# Reshaping a nanobody against a Eubacteriales transcriptional repressor

Our starting design is a 113-residue nanobody that sits against helices and an adjoining loop of a transcriptional repressor from Eubacteriales.

Target: MWRKEEIIEEFRKRGMRITQQRLVIFDVIAGNEWESCKEIYCEAAKRDRTIGMATVYRTVRVLEEIGVLKHGYQYAPLSRPEQEPVDKISQ

Starting design: DVQLQASGGGSVQAGGSLRLSCVASQNILRFDFMGWYRQVPGSQRERVALIFPIGTIYAGSVEGRFTISRDNAKNSIYLQMNNLKPEDSAVYYCRALDEGDYWGQGTQVTVSS

A model of the two together, with the target as the first chain:
Amino acid sequence: MWRKEEIIEEFRKRGMRITQQRLVIFDVIAGNEWESCKEIYCEAAKRDRTIGMATVYRTVRVLEEIGVLKHGYQYAPLSRPEQEPVDKISQ
Amino acid sequence: DVQLQASGGGSVQAGGSLRLSCVASQNILRFDFMGWYRQVPGSQRERVALIFPIGTIYAGSVEGRFTISRDNAKNSIYLQMNNLKPEDSAVYYCRALDEGDYWGQGTQVTVSS
């Protein structure tokens, strides 16, 4: 759903820097679905060998925090599954 | 090589306020964002509040009660926590992200009813 230009705009409106490596990562992410950060890294590294895993990890984390990537696009070890809220303990 | 020093935690009764501080060893203008996360034992850290060069983001559960702010001259960010609730009890962690992903040590916040 997200186009590269839309991702760029989300960075710009928050004052974040857009590097050439990040532009490659945005290309990889835009319009595609990935199951892990490792998959994103593998594709990005094919396009630009200077891109490291840490750069991809940080970029993906920023995109998750600003709402471009859904939280379900996690690349780290599986998180605890989401559970219903337990805030109704006093019923 | 960035160090983050979080402080300001403590114990307070529900409805009270606390102010957390995080001092960075480097110029904070370099980061994509800084922010606060919290963790209850046995759970993953959850986002509380983030501050970007422009704008902020809050978790829904704290919006309107917590305020993140920045003082560039002191290389610090702050979290003003008002109207605290027992469910706000957690270890709070400061984070900064740029080429590295840096975390401070935790500071405990305990809210009793």
């Amino acid at each position: 759903m997200w186009r590269k230009e839309e991702i760029i705009e989300e960075f710009r409106k928050r004052g974040m820097r857009i590097t050439q490596q990040r532009l490659v990562i945005f290309d990889v992410i835009a319009g595609n679905e990935w199951e892990s950060c490792k998959e994103i890294y593998c594709e990005a590294a094919k396009r630009d060998r200077t891109i490291g895993m840490a750069t991809v990890y940080r970029t993906v984390r920023v995109l998750e925090e600003i709402g471009v990537l859904k939280h379900g696009y996690q690349y780290a070890p599986l998180s605890r599954p989401e559970q219903e809220p337990v805030d109704k303990i006093s019923q | 090589d960035v160090q983050l020093q979080a402080s300001g935690g403590g114990s307070v009764q529900a409805g009270g306020s606390l102010r957390l501080s995080c001092v960075a060893s480097q110029n904070i203008l370099r980061f994509d964002f800084m922010g606060w996360y919290r963790q209850v034992p046995g759970s993953q850290r959850e986002r509380v509040a983030l501050i970007f060069p422009i704008g902020t983001i809050y978790a829904g559960s704290v919006e309107g009660r917590f305020t993140i702010s920045r003082d560039n001259a002191k290389n610090s960010i702050y979290l003003q926590m008002n109207n605290l609730k027992p469910e706000d009890s957690a270890v709070y962690y400061c984070r900064a992200l740029d080429e590295g992903d840096y975390w401070g040590q935790g500071t405990q916040v305990t809210v009793s009813s």

Numbering runs sequentially along each chain. The binder's Phe33, Tyr37, Arg47, Leu50 and Arg95 surround target Glu65, with both arginines forming salt bridges. Binder Phe52 rests against target Arg14, Met16 and Ile66, while binder Asp32 pairs with target Arg22.

All structures and binding changes here are computed, with nothing measured at the bench. Each step modifies the incumbent, the best design so far, and is judged against it.

## R30T and I54R

Should we expect R30T with I54R to change binding? Yes, for the better, the prediction says, and both carry forward.

Binder Arg54 keeps isoleucine's backbone hydrogen bond to target Arg14 and adds bonds to the backbone of target Arg12 and Lys13. Arginine's reach and hydrogen-bond donors plausibly help, whereas binder position 30 still only grazes target Arg17. The binder also resettles, pairing its Glu99 with target Arg58, so credit remains shared.

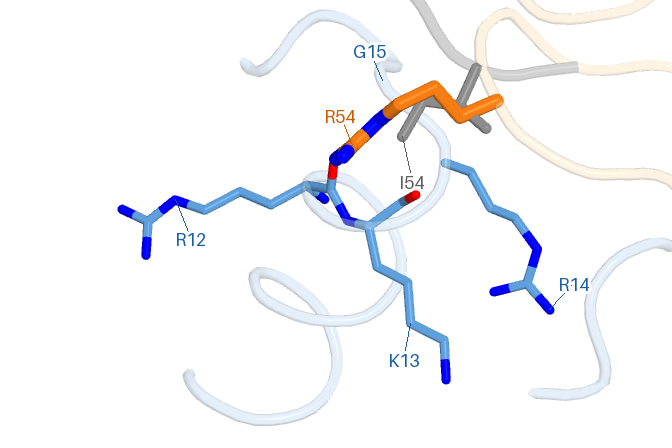
I54R beside target Arg12, Lys13, Arg14 and Gly15, with the old side chain gray, the new orange and target residues blue. Dashes in these pictures mark polar contacts in a single prediction; the text counts only contacts that most of the models share.

## L29S and I57E

Should we prioritize L29S with I57E? Yes, predicted binding rises, and both join the incumbent.

Binder Ile57 only skims the target, but Glu57 forms a salt bridge with target Arg14 as the binder moves. That charge pairing is the likelier explanation, since binder position 29 makes no lasting contact either way.

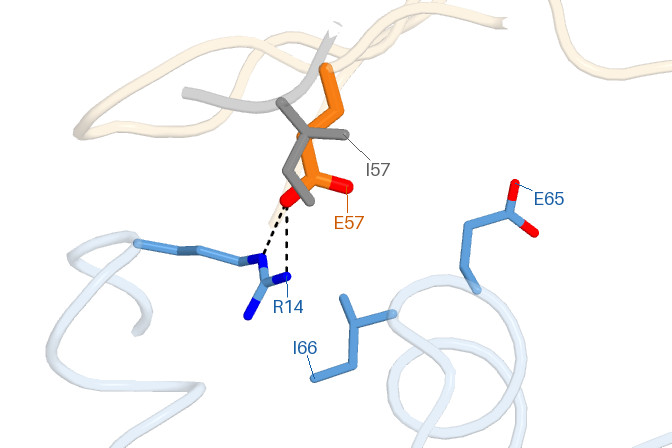
I57E with target Arg14, Glu65 and Ile66.

## G100P and Y102G

Is G100P with Y102G better, worse or the same? Worse in the model, so the incumbent stays.

Neither position holds the target before or after, yet binder Arg95 loses its bridge to target Glu65. Proline restricts a backbone and glycine loosens it, so together they may reshape CDR3.

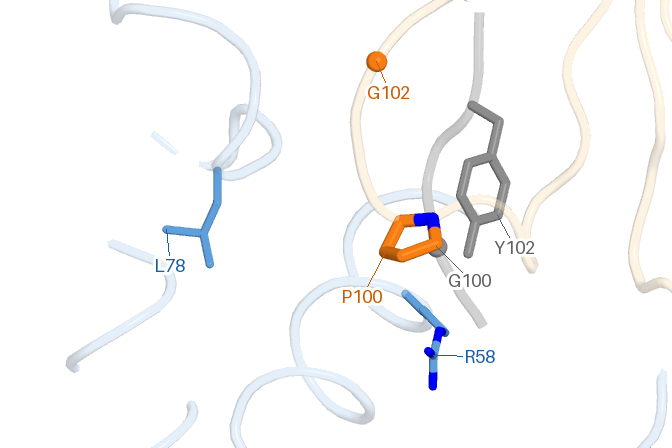
G100P and Y102G with target Arg58 and Leu78.

## Y102V

Does Y102V leave binding better or worse? Neither: predicted binding is about equal, and we keep tyrosine.

Neither side chain engages the target steadily. Elsewhere, binder Asp32 trades target Arg22 for Arg17, and binder Asp101 loses its bridge to target Arg61, so gains and losses may cancel.

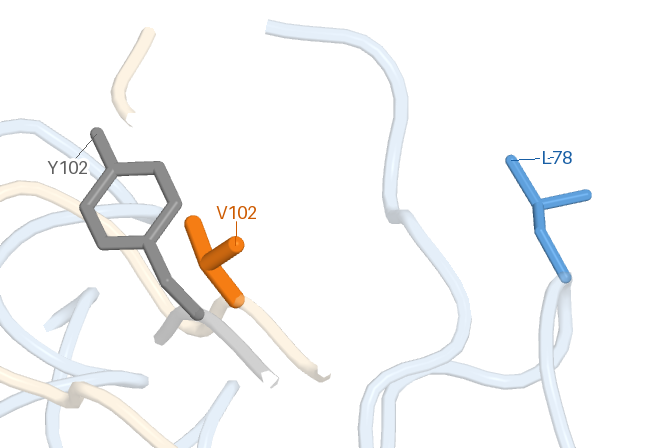
Y102V with target Leu78.

## F52E and L97F

Will F52E with L97F leave binding intact? No, it is predicted to be far worse, and both are dropped.

In the incumbent, Phe52 covers target Arg14, Met16 and Ile66, and Leu97 meets target Val62. The variant cannot be placed reliably, so we can only suspect that charge on a greasy patch, added bulk, or both are responsible.

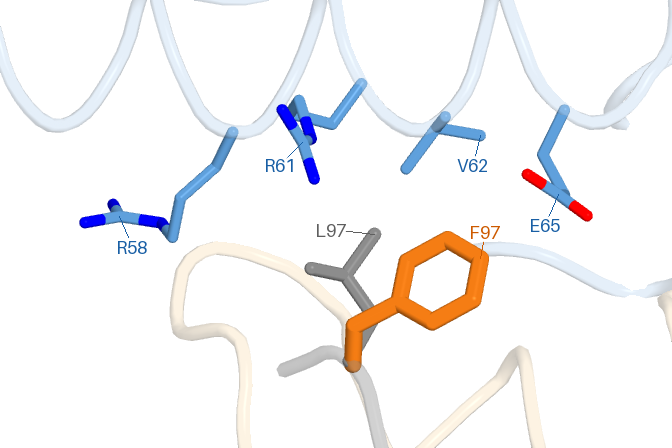
L97F, laid onto the earlier design's pose, with target Arg58, Arg61, Val62 and Glu65.

## T30I

Does T30I deserve priority? No, predicted binding falls, so threonine stays.

Binder Thr30 hydrogen-bonds through its backbone to target Arg17, while isoleucine makes no stable contact. The side chain may therefore act indirectly, through how CDR1 sits in this incumbent.

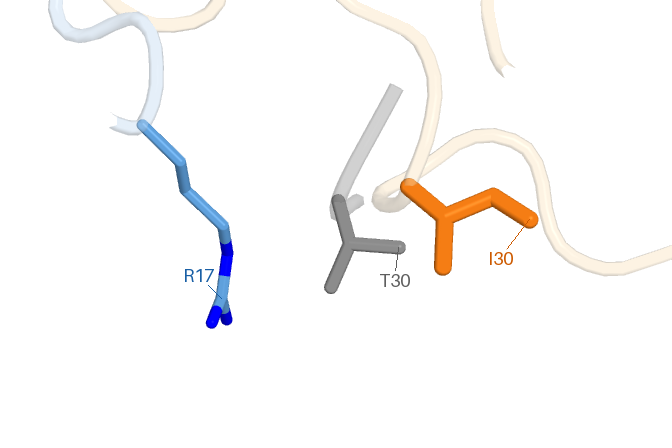
T30I with target Arg17.

## L50Y and Y102L

How does L50Y with Y102L compare with the incumbent? It is far worse in the prediction, and neither is kept.

Binder Tyr50 lies against target Glu65, as leucine does, and even adds a hydrogen bond, while binder position 102 stays disengaged. These contacts do not explain the loss, although the larger ring might crowd the site.

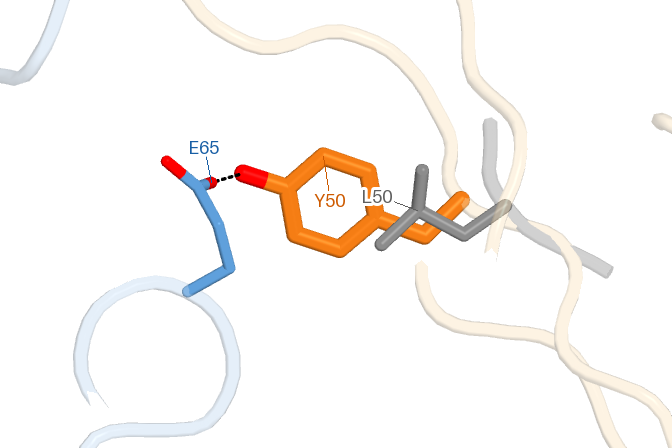
L50Y with target Glu65.

## D98A

With D98A, does the nanobody hold the target more or less tightly than the incumbent does? More tightly, as modelled, and this variant becomes the incumbent.

Binder Asp98 and Ala98 make the same backbone hydrogen bond to target Arg58, so that contact cannot explain the gain. The binder repositions, and shedding a charge that forms no salt bridge with the target may lower the cost of displacing water.

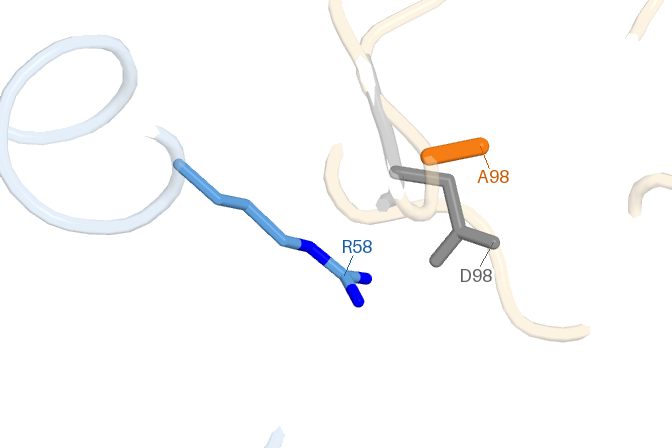
D98A with target Arg58, the old binder laid onto the new pose.

## D32H and L50V

Should we expect D32H with L50V to alter binding? Yes, for the worse, by prediction, so we retain neither.

Binder Asp32 now bridges target Arg22 and Arg58. Histidine keeps contact with target Val62, but only a hydrogen bond to Arg22 replaces those bridges. Binder Val50 still meets target Glu65, making the lost negative charge the likelier cause.

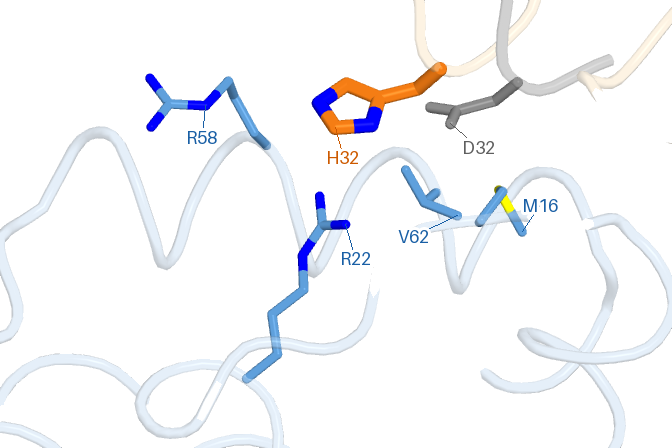
D32H with target Met16, Arg22, Arg58 and Val62.

## F33H

Should F33H be high on our list? No, computed binding falls sharply, and phenylalanine stays.

Binder Phe33 lies across target Val62 and Glu65, whereas histidine retains only Glu65. Because this replacement comes alone, it is good evidence that the site favors a nonpolar ring able to cover the valine.

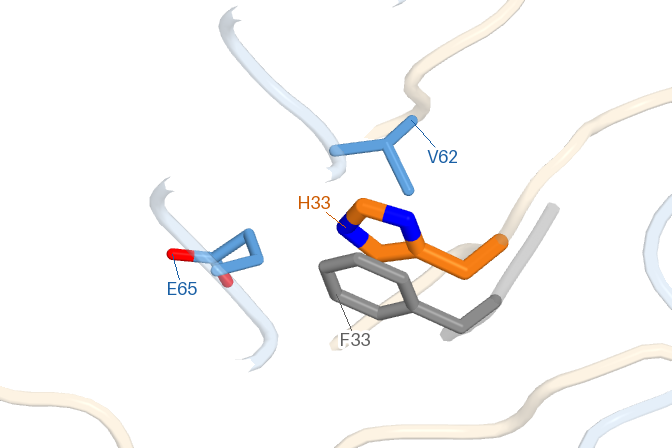
F33H with target Val62 and Glu65.

## D101T and Y102N

Is D101T with Y102N better, worse or unchanged? Worse, the model predicts, and the incumbent stands.

Binder position 101 exchanges its salt bridge to target Arg61 for simple contact with target Lys88. Binder Asn102, like tyrosine, has no steady partner. In the altered fit, binder Arg95 also loses its bridge to target Glu65, so weakened charge pairing probably contributes.

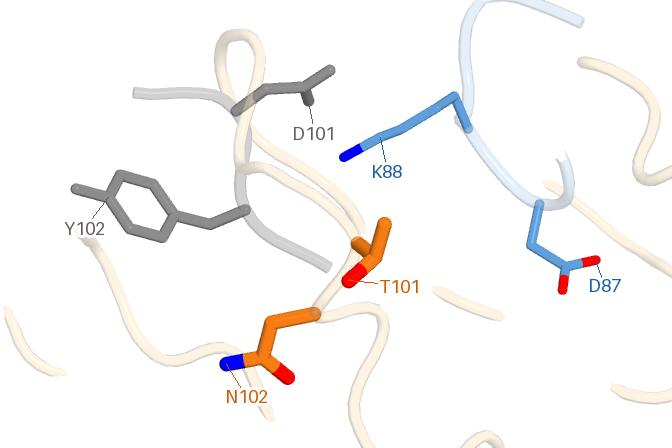
D101T and Y102N with target Asp87 and Lys88, the old binder laid onto the new pose.

## F52Y and R95H

Do F52Y and R95H help or hurt? They hurt predicted binding and are set aside.

Binder Tyr52 preserves phenylalanine's contacts. Binder His95 avoids arginine's like-charge encounter with target Arg61 but forfeits the bridge to target Glu65, suggesting that the attraction outweighs the repulsion.

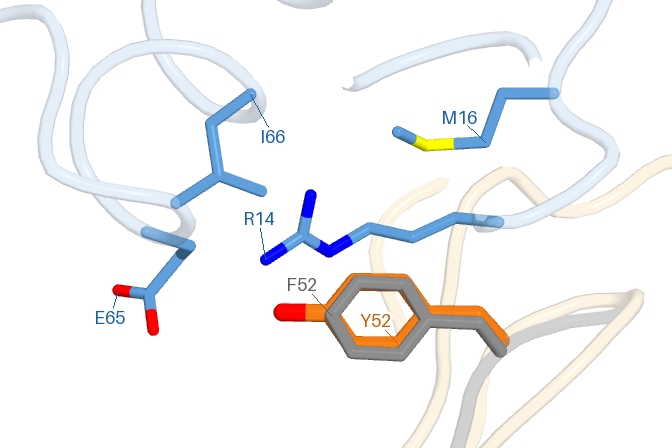
F52Y with target Arg14, Met16, Glu65 and Ile66.

## T30I and A98T

Will T30I with A98T leave binding intact? Yes, it is predicted to be about the same, so the incumbent remains.

Binder Ile30 now settles against target Arg17, which Thr30 only brushes in this incumbent, while binder Thr98 loses the backbone bond to target Arg58. These effects may offset each other. Notice that T30I makes different contacts in a different background.

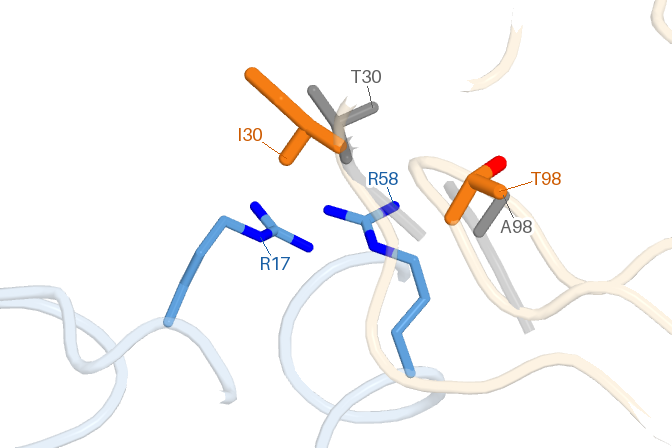
A98T and T30I with target Arg17 and Arg58.

## F33S and D101N

Should we favor F33S with D101N? No, modelled binding drops steeply, and both are discarded.

Binder Ser33 hydrogen-bonds to target Glu65 but gives up the ring's cover of target Val62. Binder Asn101 loses the bridge to target Arg61, and binder Arg47 loses its own to Glu65. A new hydrogen bond apparently cannot repay all that.

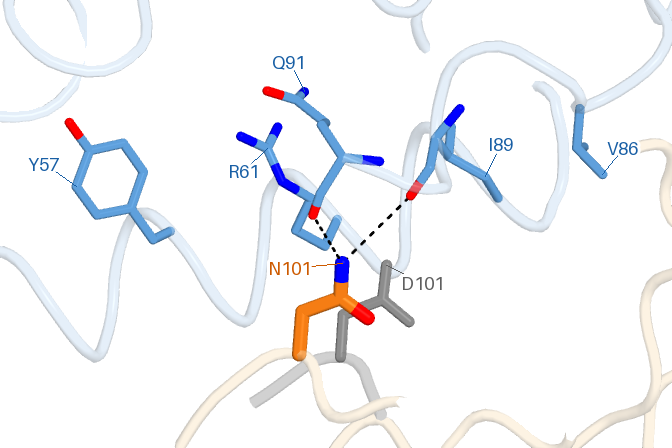
D101N with target Tyr57, Arg61, Val86, Ile89 and Gln91.

## F52L and A98D

Where does F52L with A98D stand against the incumbent? Far below it in predicted binding, so neither carries forward.

Binder Leu52 keeps target Arg14 but loses Met16 and Ile66, suggesting that hydrophobicity without a broad ring is insufficient. A98D also reverses an earlier gain and here loses the backbone bond to target Arg58, so both replacements may contribute.

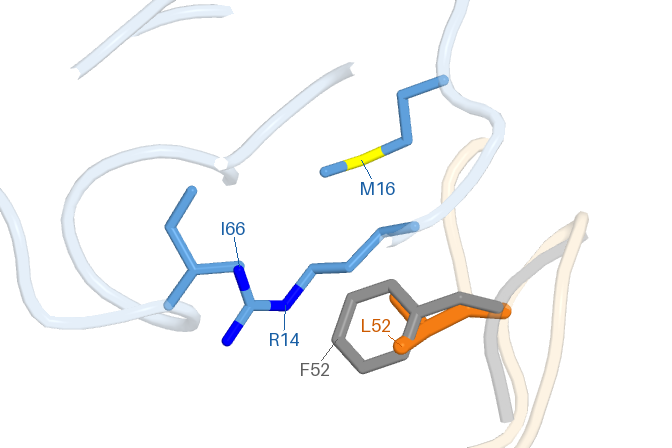
F52L with target Arg14, Met16 and Ile66.

## D32G and R95A

Do D32G and R95A leave binding better or worse? Far worse, as computed, and the incumbent holds.

Binder Gly32 cannot bridge target Arg22 and Arg58, nor can binder Ala95 bridge target Glu65. Binder Leu97 also slips off target Val62. Removing charged anchors from both loops plausibly explains the size of the loss.

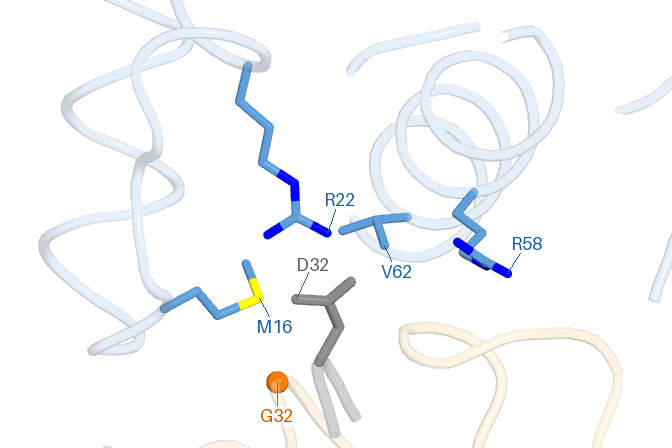
D32G with target Met16, Arg22, Arg58 and Val62.

## What this target wants

The best design carries L29S, R30T, I54R, I57E and D98A. It is predicted to bind far better than the start, through a confidently modelled interface.

Final design: DVQLQASGGGSVQAGGSLRLSCVASQNISTFDFMGWYRQVPGSQRERVALIFPRGTEYAGSVEGRFTISRDNAKNSIYLQMNNLKPEDSAVYYCRALAEGDYWGQGTQVTVSS

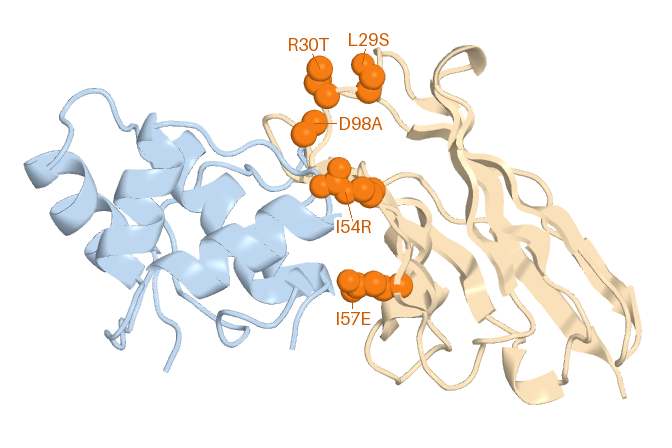
The final complex, with the target pale blue, the binder pale orange and side chains that differ from the start as orange spheres.

The predictions favor aromatic rings on the target's nonpolar patches: binder Phe33 over target Val62, and binder Phe52 over target Met16 and Ile66. Around target Glu65, they favor keeping the binder's Tyr37, Arg47, Leu50 and Arg95.

They also favor acids facing the target's arginines, with binder Asp32 at Arg22 and Arg58, Glu57 at Arg14, and, less decisively, Asp101 at Arg61. Binder position 54 appears to suit a long hydrogen-bond donor, and position 98 a small, neutral residue.

In the binder, the predictions argue against shrinking those rings, neutralizing Asp32 or Arg95, enlarging positions 50 or 97, and disturbing the CDR3 backbone. Most of these lessons come from paired replacements, so the firmest are those tested alone: phenylalanine over histidine at 33, and alanine over aspartate at 98.